Shaping an antibody Fv against a penicillin-binding C-terminal domain

A tryptophan sits beside a glutamate in one loop of the target, a penicillin-binding C-terminal domain-containing protein from unclassified Elusimicrobiota. The site extends across neighboring strands and loops, where charged and hydrophobic side chains mix. None of these binders has been made or tested, and every structure and binding outcome is a prediction.

Target sequence, possibly a single domain of the protein: MARNKMKSTTTFEEREIPCHRLASVSIEYPRNGETITHPSYTVQISAIPEAIGVEISIDGGEWLACRESLGLWWYDWERYEPGEHRLLVRISKDGGIVETSTPRRFTVILPS

Starting Fv: VH: EVQLVESGGGLIQPGGSLRLSCVVSGFIFSISNMSWIRQAPGKGLEWVSVITSTDNIKYADSVKGRFTISRDSSQNTLYLQMNSLRAEDTAVYYCARNKYGFDAWGQGTLVTVSS VL: DIQMTQSPSPLSASVGDRVTITCQASQDIIFMLNWYQQKPGKAPKLLIHDADKLKAGVPSRFSGSGSGTDFTFTISSLQPEDIATYYCQQGNNYPWTFGGGTKVEIK

Predicted starting complex, target first:
């Protein structure tokens, strides 16, 4: 599982996030504007407890199921092109309500 | 230079079959979202099929069961096998890459289905 | 399926005019709307993605706005080379669907 190394090695208060306005579903990693240099990356997603499923759309593609583990949601992303990328995530809840995140934008630079 | 070049169009009778090809270059084909999009003469655009970067495949309802999309990454070639052709399949067929919209298109190949 | 309705079609305007084309989706598509230009005998060309993001190399006289179900495409000052048919397209759910097109003509 590719984790953001900042999460695994840093303190727990590096950046203040306004917790009063957190969305029902949010991409935690990669961060907006992050540069990814590894050939695979695991996207980390948080969602409200009422979510019964999470899906991800990569670069305007189809909605793909994420896996639930450890109170979070994950997508193991491999085989991506260098350059700019956009992710969206959405949730389903009881009653079929679907909420979609704001876009997460970041850059991939792969060594040749 | 991104290039997409379709071929394989022509005149065919109803019930016939054709295989379209799209040879690509200038991008990493094997991990690209590739679609076929068609345009009947004098009409608008209709998405037909996609093969995604993870090799998931989708079809428009109008062609399900009759058309098969595939790719050969070693040849940088996208295919559309069209069976049981009908008059309403008459169109220019474009191959296109989807990355923030359909950002690269071929020139199109004309398929005419008529008796 | 998400139906996309464009208006007006057709449209005539003079060089230098501000041209506005609207696109309406039958369901909420957030911002996942793209605009294409197609000249006669040519493949479509992507101008705008994600409602308001201009593709690199596209002239700044082209712009887009909107979210949800209602979207607008604008040419701030129409040029002779802008004679074309313009299409919107939603990228929110399969099947990807296009508007019926707006043919723009110059008087």
């Amino acid at each position: 599982m590719a984790r953001n190394k900042m999460k695994s090695t840093t303190t727990f208060e590096e950046r203040e996030i306004p917790c009063h306005r957190l969305a029902s579903v949010s991409i935690e990693y990669p961060r907006n504007g992050e540069t990814i240099t590894h050939p695979s990356y695991t996207v980390q997603i948080s969602a409200i407890p009422e979510a019964i499923g999470v899906e991800i759309s990569i670069d305007g593609g189809e909605w793909l199921a994420c896996r639930e583990s450890l109170g979070l949601w994950w997508y193991d992303w491999e085989r991506y092109e260098p350059g700019e990328h956009r992710l969206l995530v959405r949730i389903s809840k009881d009653g079929g309500i679907v909420e979609t995140s704001t876009p997460r934008r970041f850059t991939v630079i792969l060594p040749s | 230079e991104v290039q997409l070049v379709e071929s394989g169009g022509g005149l065919i009778q109803p019930g016939g079959s054709l295989r379209l090809s799209c040879v690509v270059s200038g991008f990493i084909f094997s991990i690209s979202n590739m679609s076929w999009i068609r345009q009947a003469p004098g009409k608008g655009l209709e998405w037909v099929s996609v093969i995604t970067s993870t090799d998931n495949i989708k079809y428009a309802d109008s062609v399900k069961g009759r058309f098969t999309i595939s790719r050969d990454s070693s040849q940088n070639t996208l295919y559309l096998q069209m069976n049981s052709l009908r008059a309403e399949d008459t169109a220019v067929y474009y191959c296109a890459r989807n990355k923030y919209g359909f950002d690269a298109w071929g020139q199109g190949t004309l398929v005419t289905v008529s008796s | 399926d998400i139906q996309m309705t464009q208006s007006p079609s057709p449209l005539s305007a003079s060089v230098g005019d501000r041209v506005t084309i609207t696109c309406q989706a039958s369901q909420d598509i957030i911002f996942m709307l793209n605009w294409y230009q197609q000249k006669p005998g040519k493949a479509p060309k992507l101008l705008i993605h994600d409602a308001d993001k201009l593709k690199a190399g596209v002239p700044s006289r082209f712009s887009g706005s909107g979210s949800g179900t209602d979207f607008t495409f604008t040419i701030s000052s129409l040029q002779p080379e802008d004679i074309a048919t313009y299409y919107c397209q939603q990228g929110n759910n399969y099947p990807w669907t296009f508007g019926g097109g707006t043919k723009v003509e110059i008087k």

HC and LC mark the antibody's heavy and light chains, and numbering runs sequentially along each chain. Each round starts from the best design so far and is compared with it.

Q: Do HC Ser53Tyr, HC Asn98Val and LC Trp96Pro damage predicted binding?

A: They do, severely, and the starting design stays. HC Ser53 (CDR-H2) only grazes target Arg79, while HC Asn98 (CDR-H3) and LC Trp96 (CDR-L3) graze target Gly60. The variant has no reliably modelled placement, so contacts cannot explain the loss. Proline restricts the backbone and may distort its loop, but any of the three could be responsible.

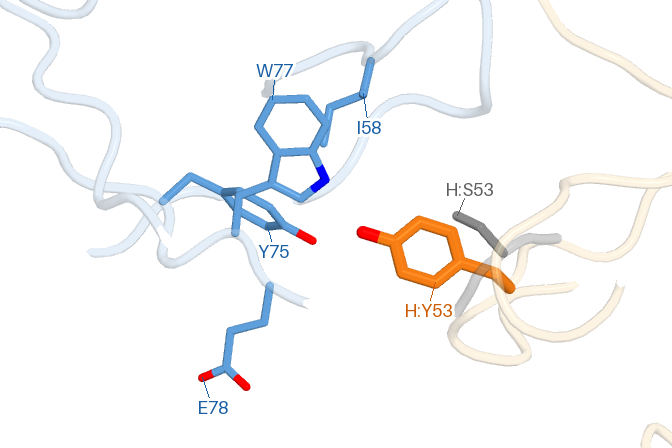
HC Ser53Tyr with target Ile58, Tyr75, Trp77 and Glu78, showing the old side chain in gray, the new in orange and the target residues in blue. Throughout, dashed lines are the polar contacts of just the one model drawn; some don't hold up in repeat predictions, and the text doesn't count them.

Q: Is LC Lys53Arg with LC Asn92Tyr an upgrade or a downgrade?

A: A predicted upgrade, and both carry forward. In CDR-L3, LC Tyr92 keeps the asparagine's backbone hydrogen bond to target Trp63, adds packing against it and hydrogen-bonds to target Thr100. In CDR-L2, LC Arg53 lies against target Arg105, which the lysine scarcely reached. Arginines can stack their flat ends despite sharing a charge, so either substitution may contribute.

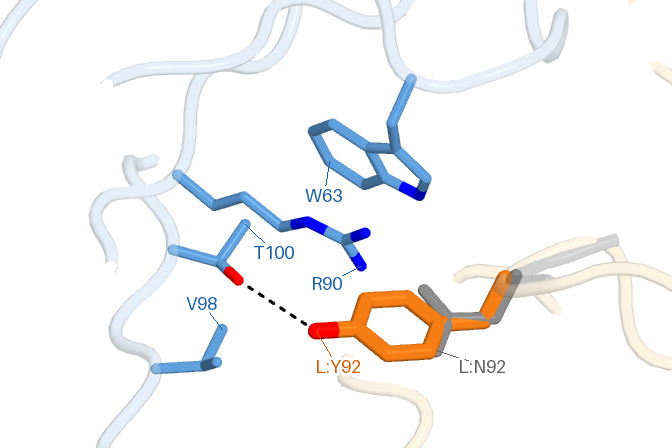
LC Asn92Tyr with target Trp63, Arg90, Val98 and Thr100.

Q: Can I order HC Lys58Tyr with HC Tyr100Trp without worrying about losing binding?

A: Yes, predicted binding improves, and both are kept. HC Tyr58 (CDR-H2) trades a salt bridge with target Glu62 for a hydrogen bond and packing. HC Trp100 (CDR-H3) gives up the tyrosine's bonds to the backbone of target Glu84, His85 and Arg86, but rests against all three and stays bonded to target Asp59. HC Lys99 loses its salt bridge to target Glu81 and settles against Asp59. Broader aromatic contact may outweigh the lost polar links.

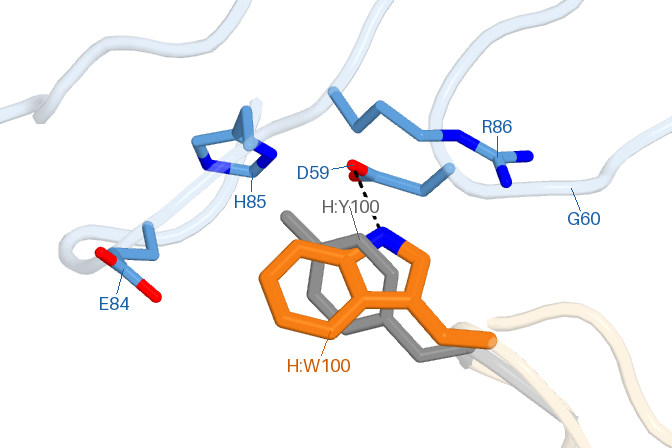
HC Tyr100Trp with target Asp59, Glu84, His85 and Arg86.

Q: Do HC Tyr58Asn and LC Tyr92Gly hurt binding?

A: They do; predicted binding falls sharply, and neither is kept. HC Asn58 hardly reaches target Glu62. LC Gly92 loses the packing and backbone bond with target Trp63, along with the tyrosine's hydrogen bond, which by now goes to target Arg90. Both replacements seem too small to cover the vacated surface.

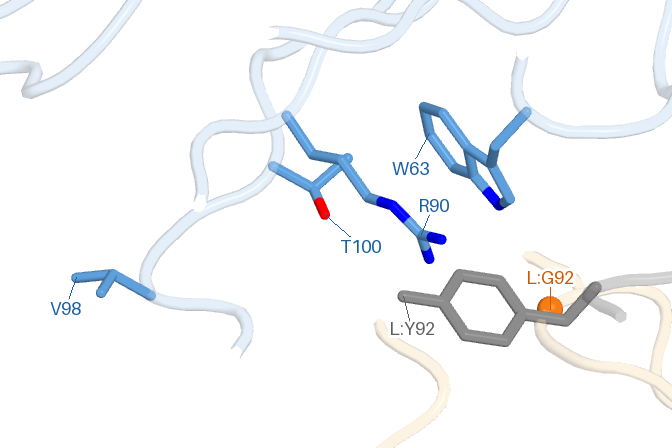
LC Tyr92Gly with target Trp63, Arg90, Val98 and Thr100.

Q: Is LC Tyr92Asp alone a step up or down?

A: A predicted step down, so the tyrosine stays. Aspartate might seem a partner for target Arg90, but it forms no salt bridge and only brushes target Trp63. LC Asn93 also loses its bond to Arg90, and HC Trp100 a bond to target Asp59. This single substitution suggests that the ring helps seat the wider interface.

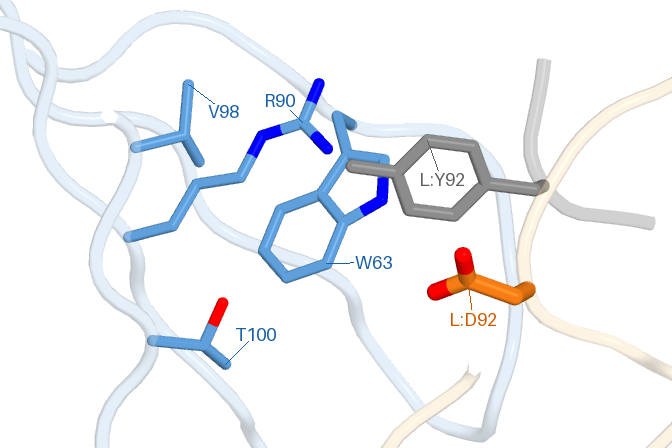
LC Tyr92Asp with target Trp63, Arg90, Val98 and Thr100.

Q: Can I order HC Ile31Val, HC Tyr58His and HC Asn98His without losing binding?

A: Yes, binding is predicted to hold steady, though the best design so far stays in place. HC Val31 (CDR-H1) keeps the isoleucine's contact with target Arg79 but loses Tyr80 and Glu81. HC His58 retains the hydrogen bond to target Glu62 without the packing, while HC His98 moves up against target Gly60. Gains and losses may cancel.

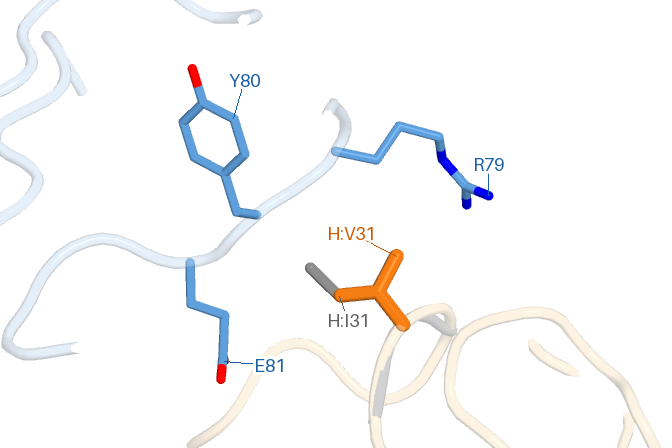
HC Ile31Val with target Arg79, Tyr80 and Glu81.

Q: Do HC Ser32Ala and HC Asn56Arg damage binding?

A: They do; predicted binding suffers, and both are dropped. HC position 32 (CDR-H1) has no lasting target contact in either form. HC Arg56 (CDR-H2) stays against target Glu62 and replaces the asparagine's hydrogen bond with a salt bridge. That looks attractive, so the contacts leave the decline unexplained.

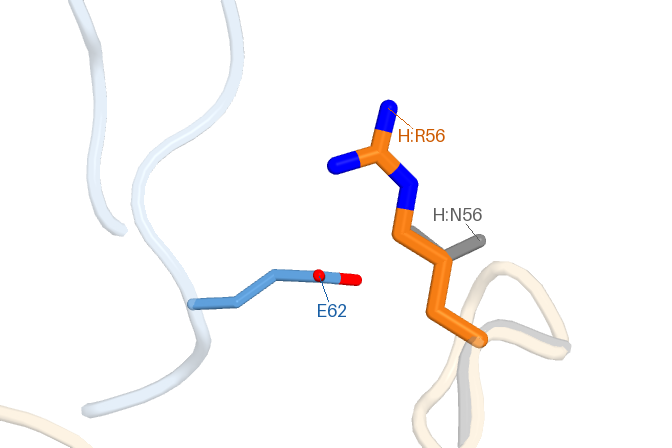
HC Asn56Arg with target Glu62, the old binder overlaid on the new pose.

Q: Is LC Tyr92Leu with LC Asn93Tyr an upgrade or a downgrade?

A: A predicted downgrade, and it is set aside. LC Leu92 still leans on target Trp63 but loses the backbone bond to it and the bond to target Arg90. Next door, LC Tyr93 loses the asparagine's bond to Arg90 as well. Hydrophobic contact alone may be insufficient here.

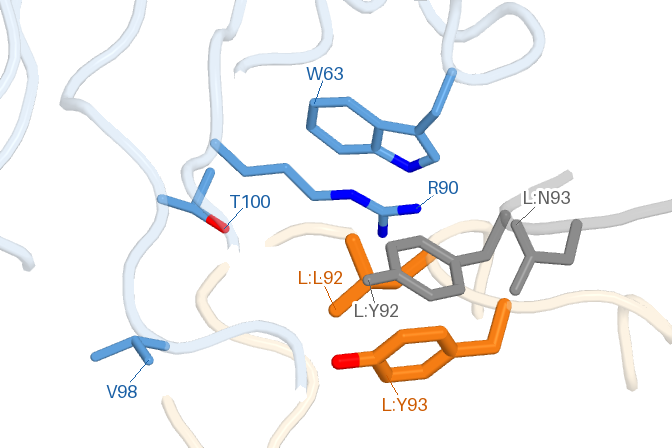
LC Tyr92Leu and LC Asn93Tyr with target Trp63, Arg90, Val98 and Thr100.

Q: Are LC Ile30Leu and LC Phe31Trp safe to order?

A: No, predicted binding drops, and neither is retained. These CDR-L1 positions keep their partners: LC Leu30 meets target Thr100, and LC Trp31 meets target Leu88 and Pro103. The larger ring finds nothing new, and LC Arg53 loses its packing with target Arg105, which may account for some of the decline.

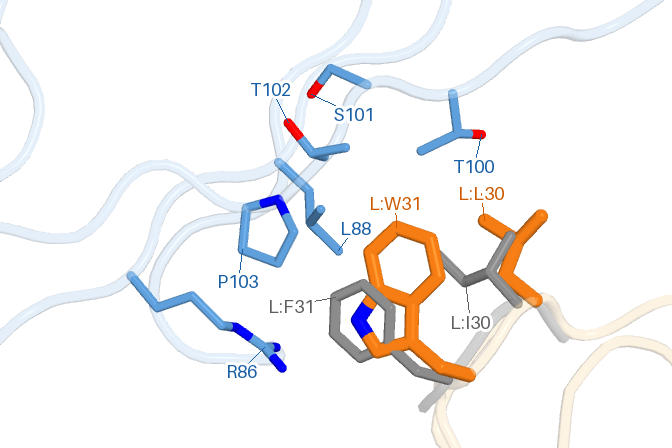
LC Phe31Trp and LC Ile30Leu with target Arg86, Leu88, Thr100 and Pro103.

Q: Do HC Thr54Phe and LC Ile30Arg harm binding?

A: They do, by a large predicted margin, and both are discarded. HC Phe54 (CDR-H2) exchanges a hydrogen bond to target Glu62 for contact with target Leu64. LC Arg30 touches target Thr100 as the isoleucine did. A bulky ring or a new charge on an arginine-rich face could be costly, but the contacts do not settle the cause.

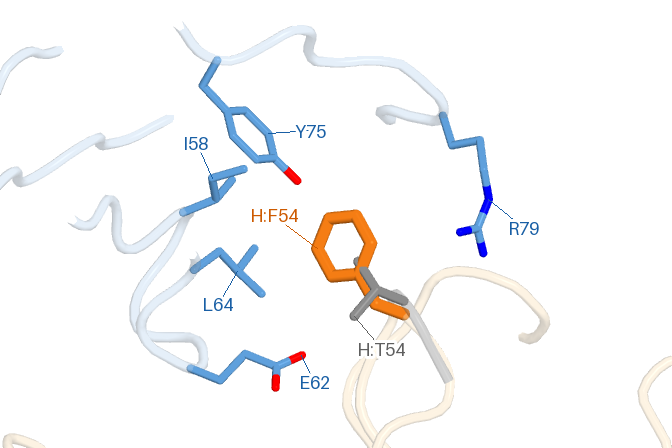
HC Thr54Phe with target Glu62, Leu64, Tyr75 and Arg79.

Q: Is HC Ile31Tyr an upgrade or a downgrade?

A: A predicted upgrade, and it joins the best design so far. Tyrosine lies against the same target residues as isoleucine: Arg79, Tyr80 and Glu81. HC Ser53 gains a backbone hydrogen bond to Arg79, although the positive HC Arg71 also comes near that arginine. The broad ring probably fits this loop more closely.

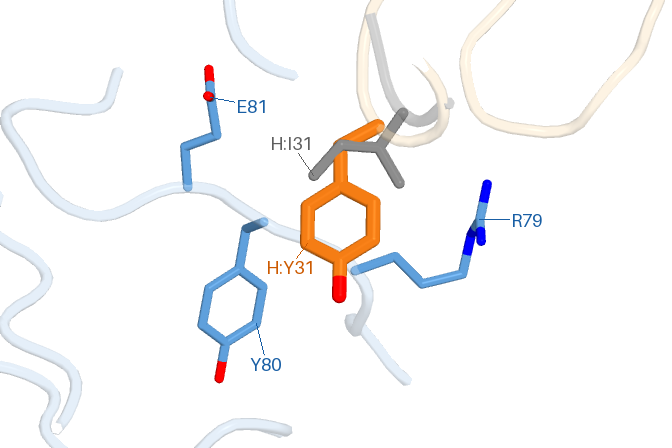
HC Ile31Tyr with target Arg79, Tyr80 and Glu81.

Q: Can I order HC Ile28Thr, LC Phe31Met and LC Tyr94Arg without losing binding?

A: No, binding is expected to drop, so none carries forward. HC Thr28 (CDR-H1) loses the isoleucine's packing and backbone bond with target Glu81. LC Met31 keeps target Leu88 and Pro103 and adds Arg86. LC Arg94 (CDR-L3) adds a salt bridge to target Glu62, but HC Thr52 and HC Thr54 lose their bonds to it. The new charge may displace existing partners.

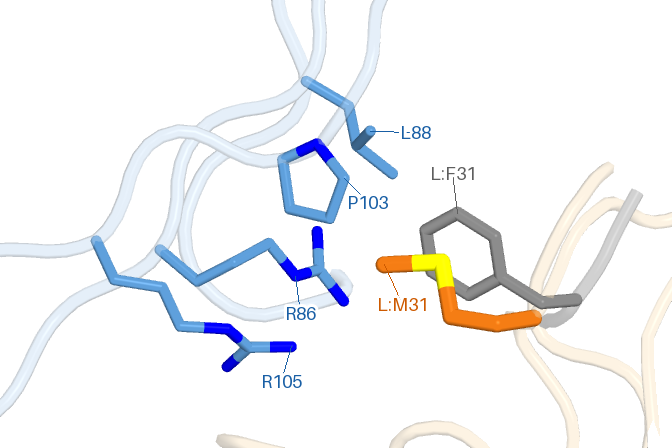
LC Phe31Met with target Arg86, Leu88, Pro103 and Arg105.

Q: Do HC Tyr31Ser and HC Tyr58Lys damage binding?

A: They do; predicted binding suffers greatly, and both tyrosines stay. HC Ser31 bonds to the backbone of target Arg79 but no longer covers that loop, and HC Ser30 and HC Ser53 lose their bonds to Arg79. HC Lys58 fails to recover its original salt bridge, hardly meeting target Glu62. Removing both rings likely loosens the heavy chain's hold.

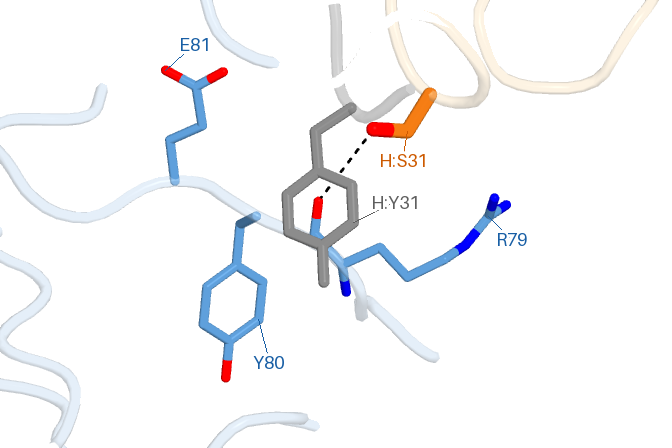
HC Tyr31Ser with target Arg79, Tyr80 and Glu81.

Q: Is HC Thr54Ile a step up or down?

A: Neither; it is a predicted sideways move and is not adopted in this round. The threonine's hydrogen bond to target Glu62 gives way to hydrophobic contact with target Leu64, apparently an even trade. That bond is therefore probably not essential.

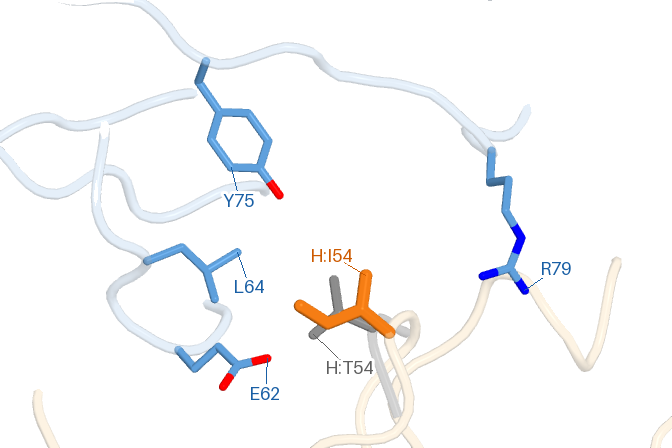
HC Thr54Ile with target Glu62, Leu64, Tyr75 and Arg79.

Q: Are HC Asn56Asp and LC Gly91Thr safe to order?

A: No, predicted binding drops steeply, and both are rejected. HC Asp56 leaves target Glu62 and only skims target Leu64, while HC Thr54 and HC Tyr58 lose their bonds to Glu62 and HC Asn33 gains one. LC Thr91 (CDR-L3) skims target Gly60, as the glycine did, and Trp63. Repulsion between the two acids is plausible, though replacing glycine may also strain its loop.

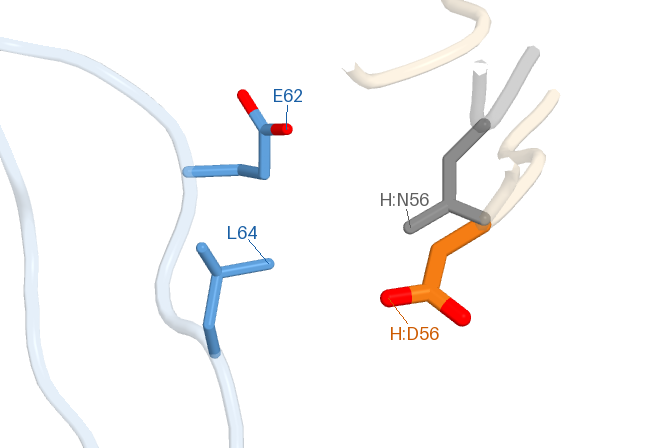
HC Asn56Asp with target Glu62 and Leu64.

Q: Do HC Tyr31Ser and LC Arg53Ile hurt binding?

A: They do; predicted binding weakens, and neither is kept. HC Ser31 retains only a faint contact with target Arg79, and the neighboring backbone bonds to that residue disappear again. LC Ile53 falls away from target Arg105. Removing the like-charge pairing evidently does not offset the lost packing.

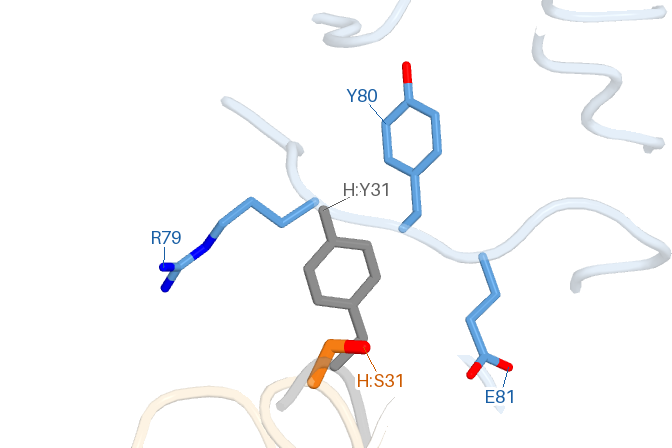
HC Tyr31Ser with target Arg79, Tyr80 and Glu81.

Q: Is HC Tyr31Gln an upgrade or a downgrade?

A: A predicted downgrade, so tyrosine remains. Glutamine still reaches target Arg79 and Tyr80 but loses Glu81. Its narrow, flexible side chain probably covers the loop less well than a ring.

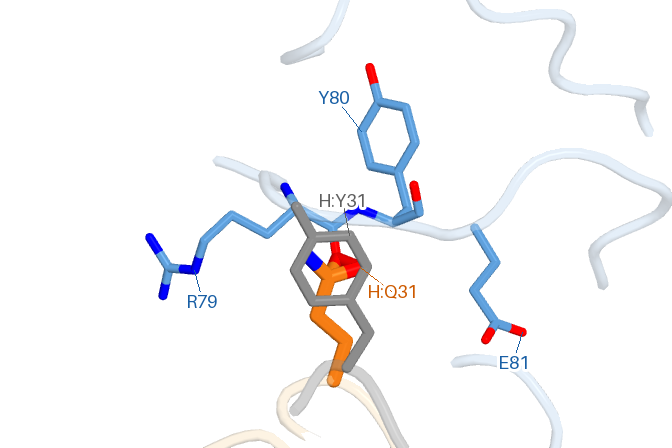
HC Tyr31Gln with target Arg79, Tyr80 and Glu81.

Q: Can I order HC Thr52Ser, HC Thr54Ile and LC Tyr94Leu without losing binding?

A: Yes, binding is predicted to improve, and all three are kept. HC Ser52 (CDR-H2) preserves the hydrogen bond to target Glu62 while shedding the packing, HC Ile54 again turns to target Leu64, and LC Leu94 largely withdraws from Glu62. Since HC Thr54Ile alone is neutral, the gain seems to need one or both companions. They may relieve crowding around the glutamate, though the contacts do not show this.

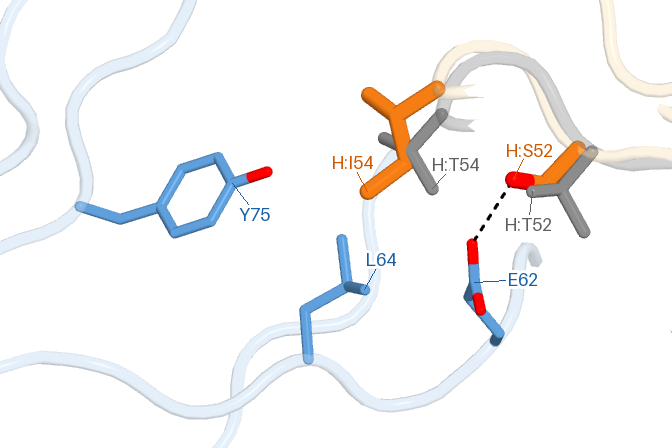
HC Thr54Ile and HC Thr52Ser with target Glu62, Leu64 and Tyr75.

That round gives the best design overall, with a confidently modelled interface and far better predicted binding than the start. It carries HC Ile31Tyr, Thr52Ser, Thr54Ile, Lys58Tyr and Tyr100Trp, together with LC Lys53Arg, Asn92Tyr and Tyr94Leu.

Final Fv: VH: EVQLVESGGGLIQPGGSLRLSCVVSGFIFSYSNMSWIRQAPGKGLEWVSVISSIDNIYYADSVKGRFTISRDSSQNTLYLQMNSLRAEDTAVYYCARNKWGFDAWGQGTLVTVSS VL: DIQMTQSPSPLSASVGDRVTITCQASQDIIFMLNWYQQKPGKAPKLLIHDADRLKAGVPSRFSGSGSGTDFTFTISSLQPEDIATYYCQQGYNLPWTFGGGTKVEIK

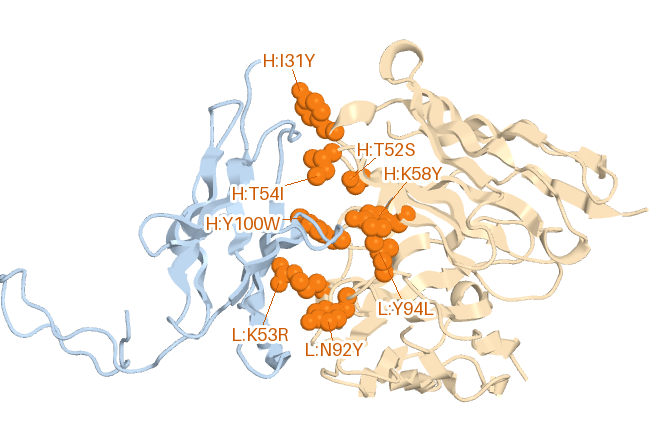
The final complex, with the target in pale blue, the binder in pale orange and side chains that differ from the start as orange spheres.

For this target, the predictions favor broad aromatic side chains. Single substitutions make the clearest case for tyrosine at HC position 31, against target Arg79, Tyr80 and Glu81, and at LC position 92, against target Trp63. Combined substitutions support HC Tyr58 beside target Glu62 and HC Trp100 across target Asp59, Glu84, His85 and Arg86.

Around target Glu62, they favor neutral hydrogen-bond donors at HC positions 52, 56 and 58, with HC Ile54 against target Leu64. The preferred design also keeps HC Ile28 against target Glu81, LC Ile30 against target Thr100, and LC Phe31 against target Leu88 and Pro103. LC Asn93 bonds to target Arg90, and LC Asp50, never varied, forms salt bridges with target Arg86 and Arg105, with LC Arg53 lying against the latter.

The predictions weigh against swapping the tyrosines at HC position 31 and LC position 92 for small or polar non-aromatic residues. They also discourage new charges beside target Glu62: variants with an acid at HC position 56, or a base at HC position 56 or LC position 94, all fare worse even when a salt bridge forms, although each carries other substitutions too.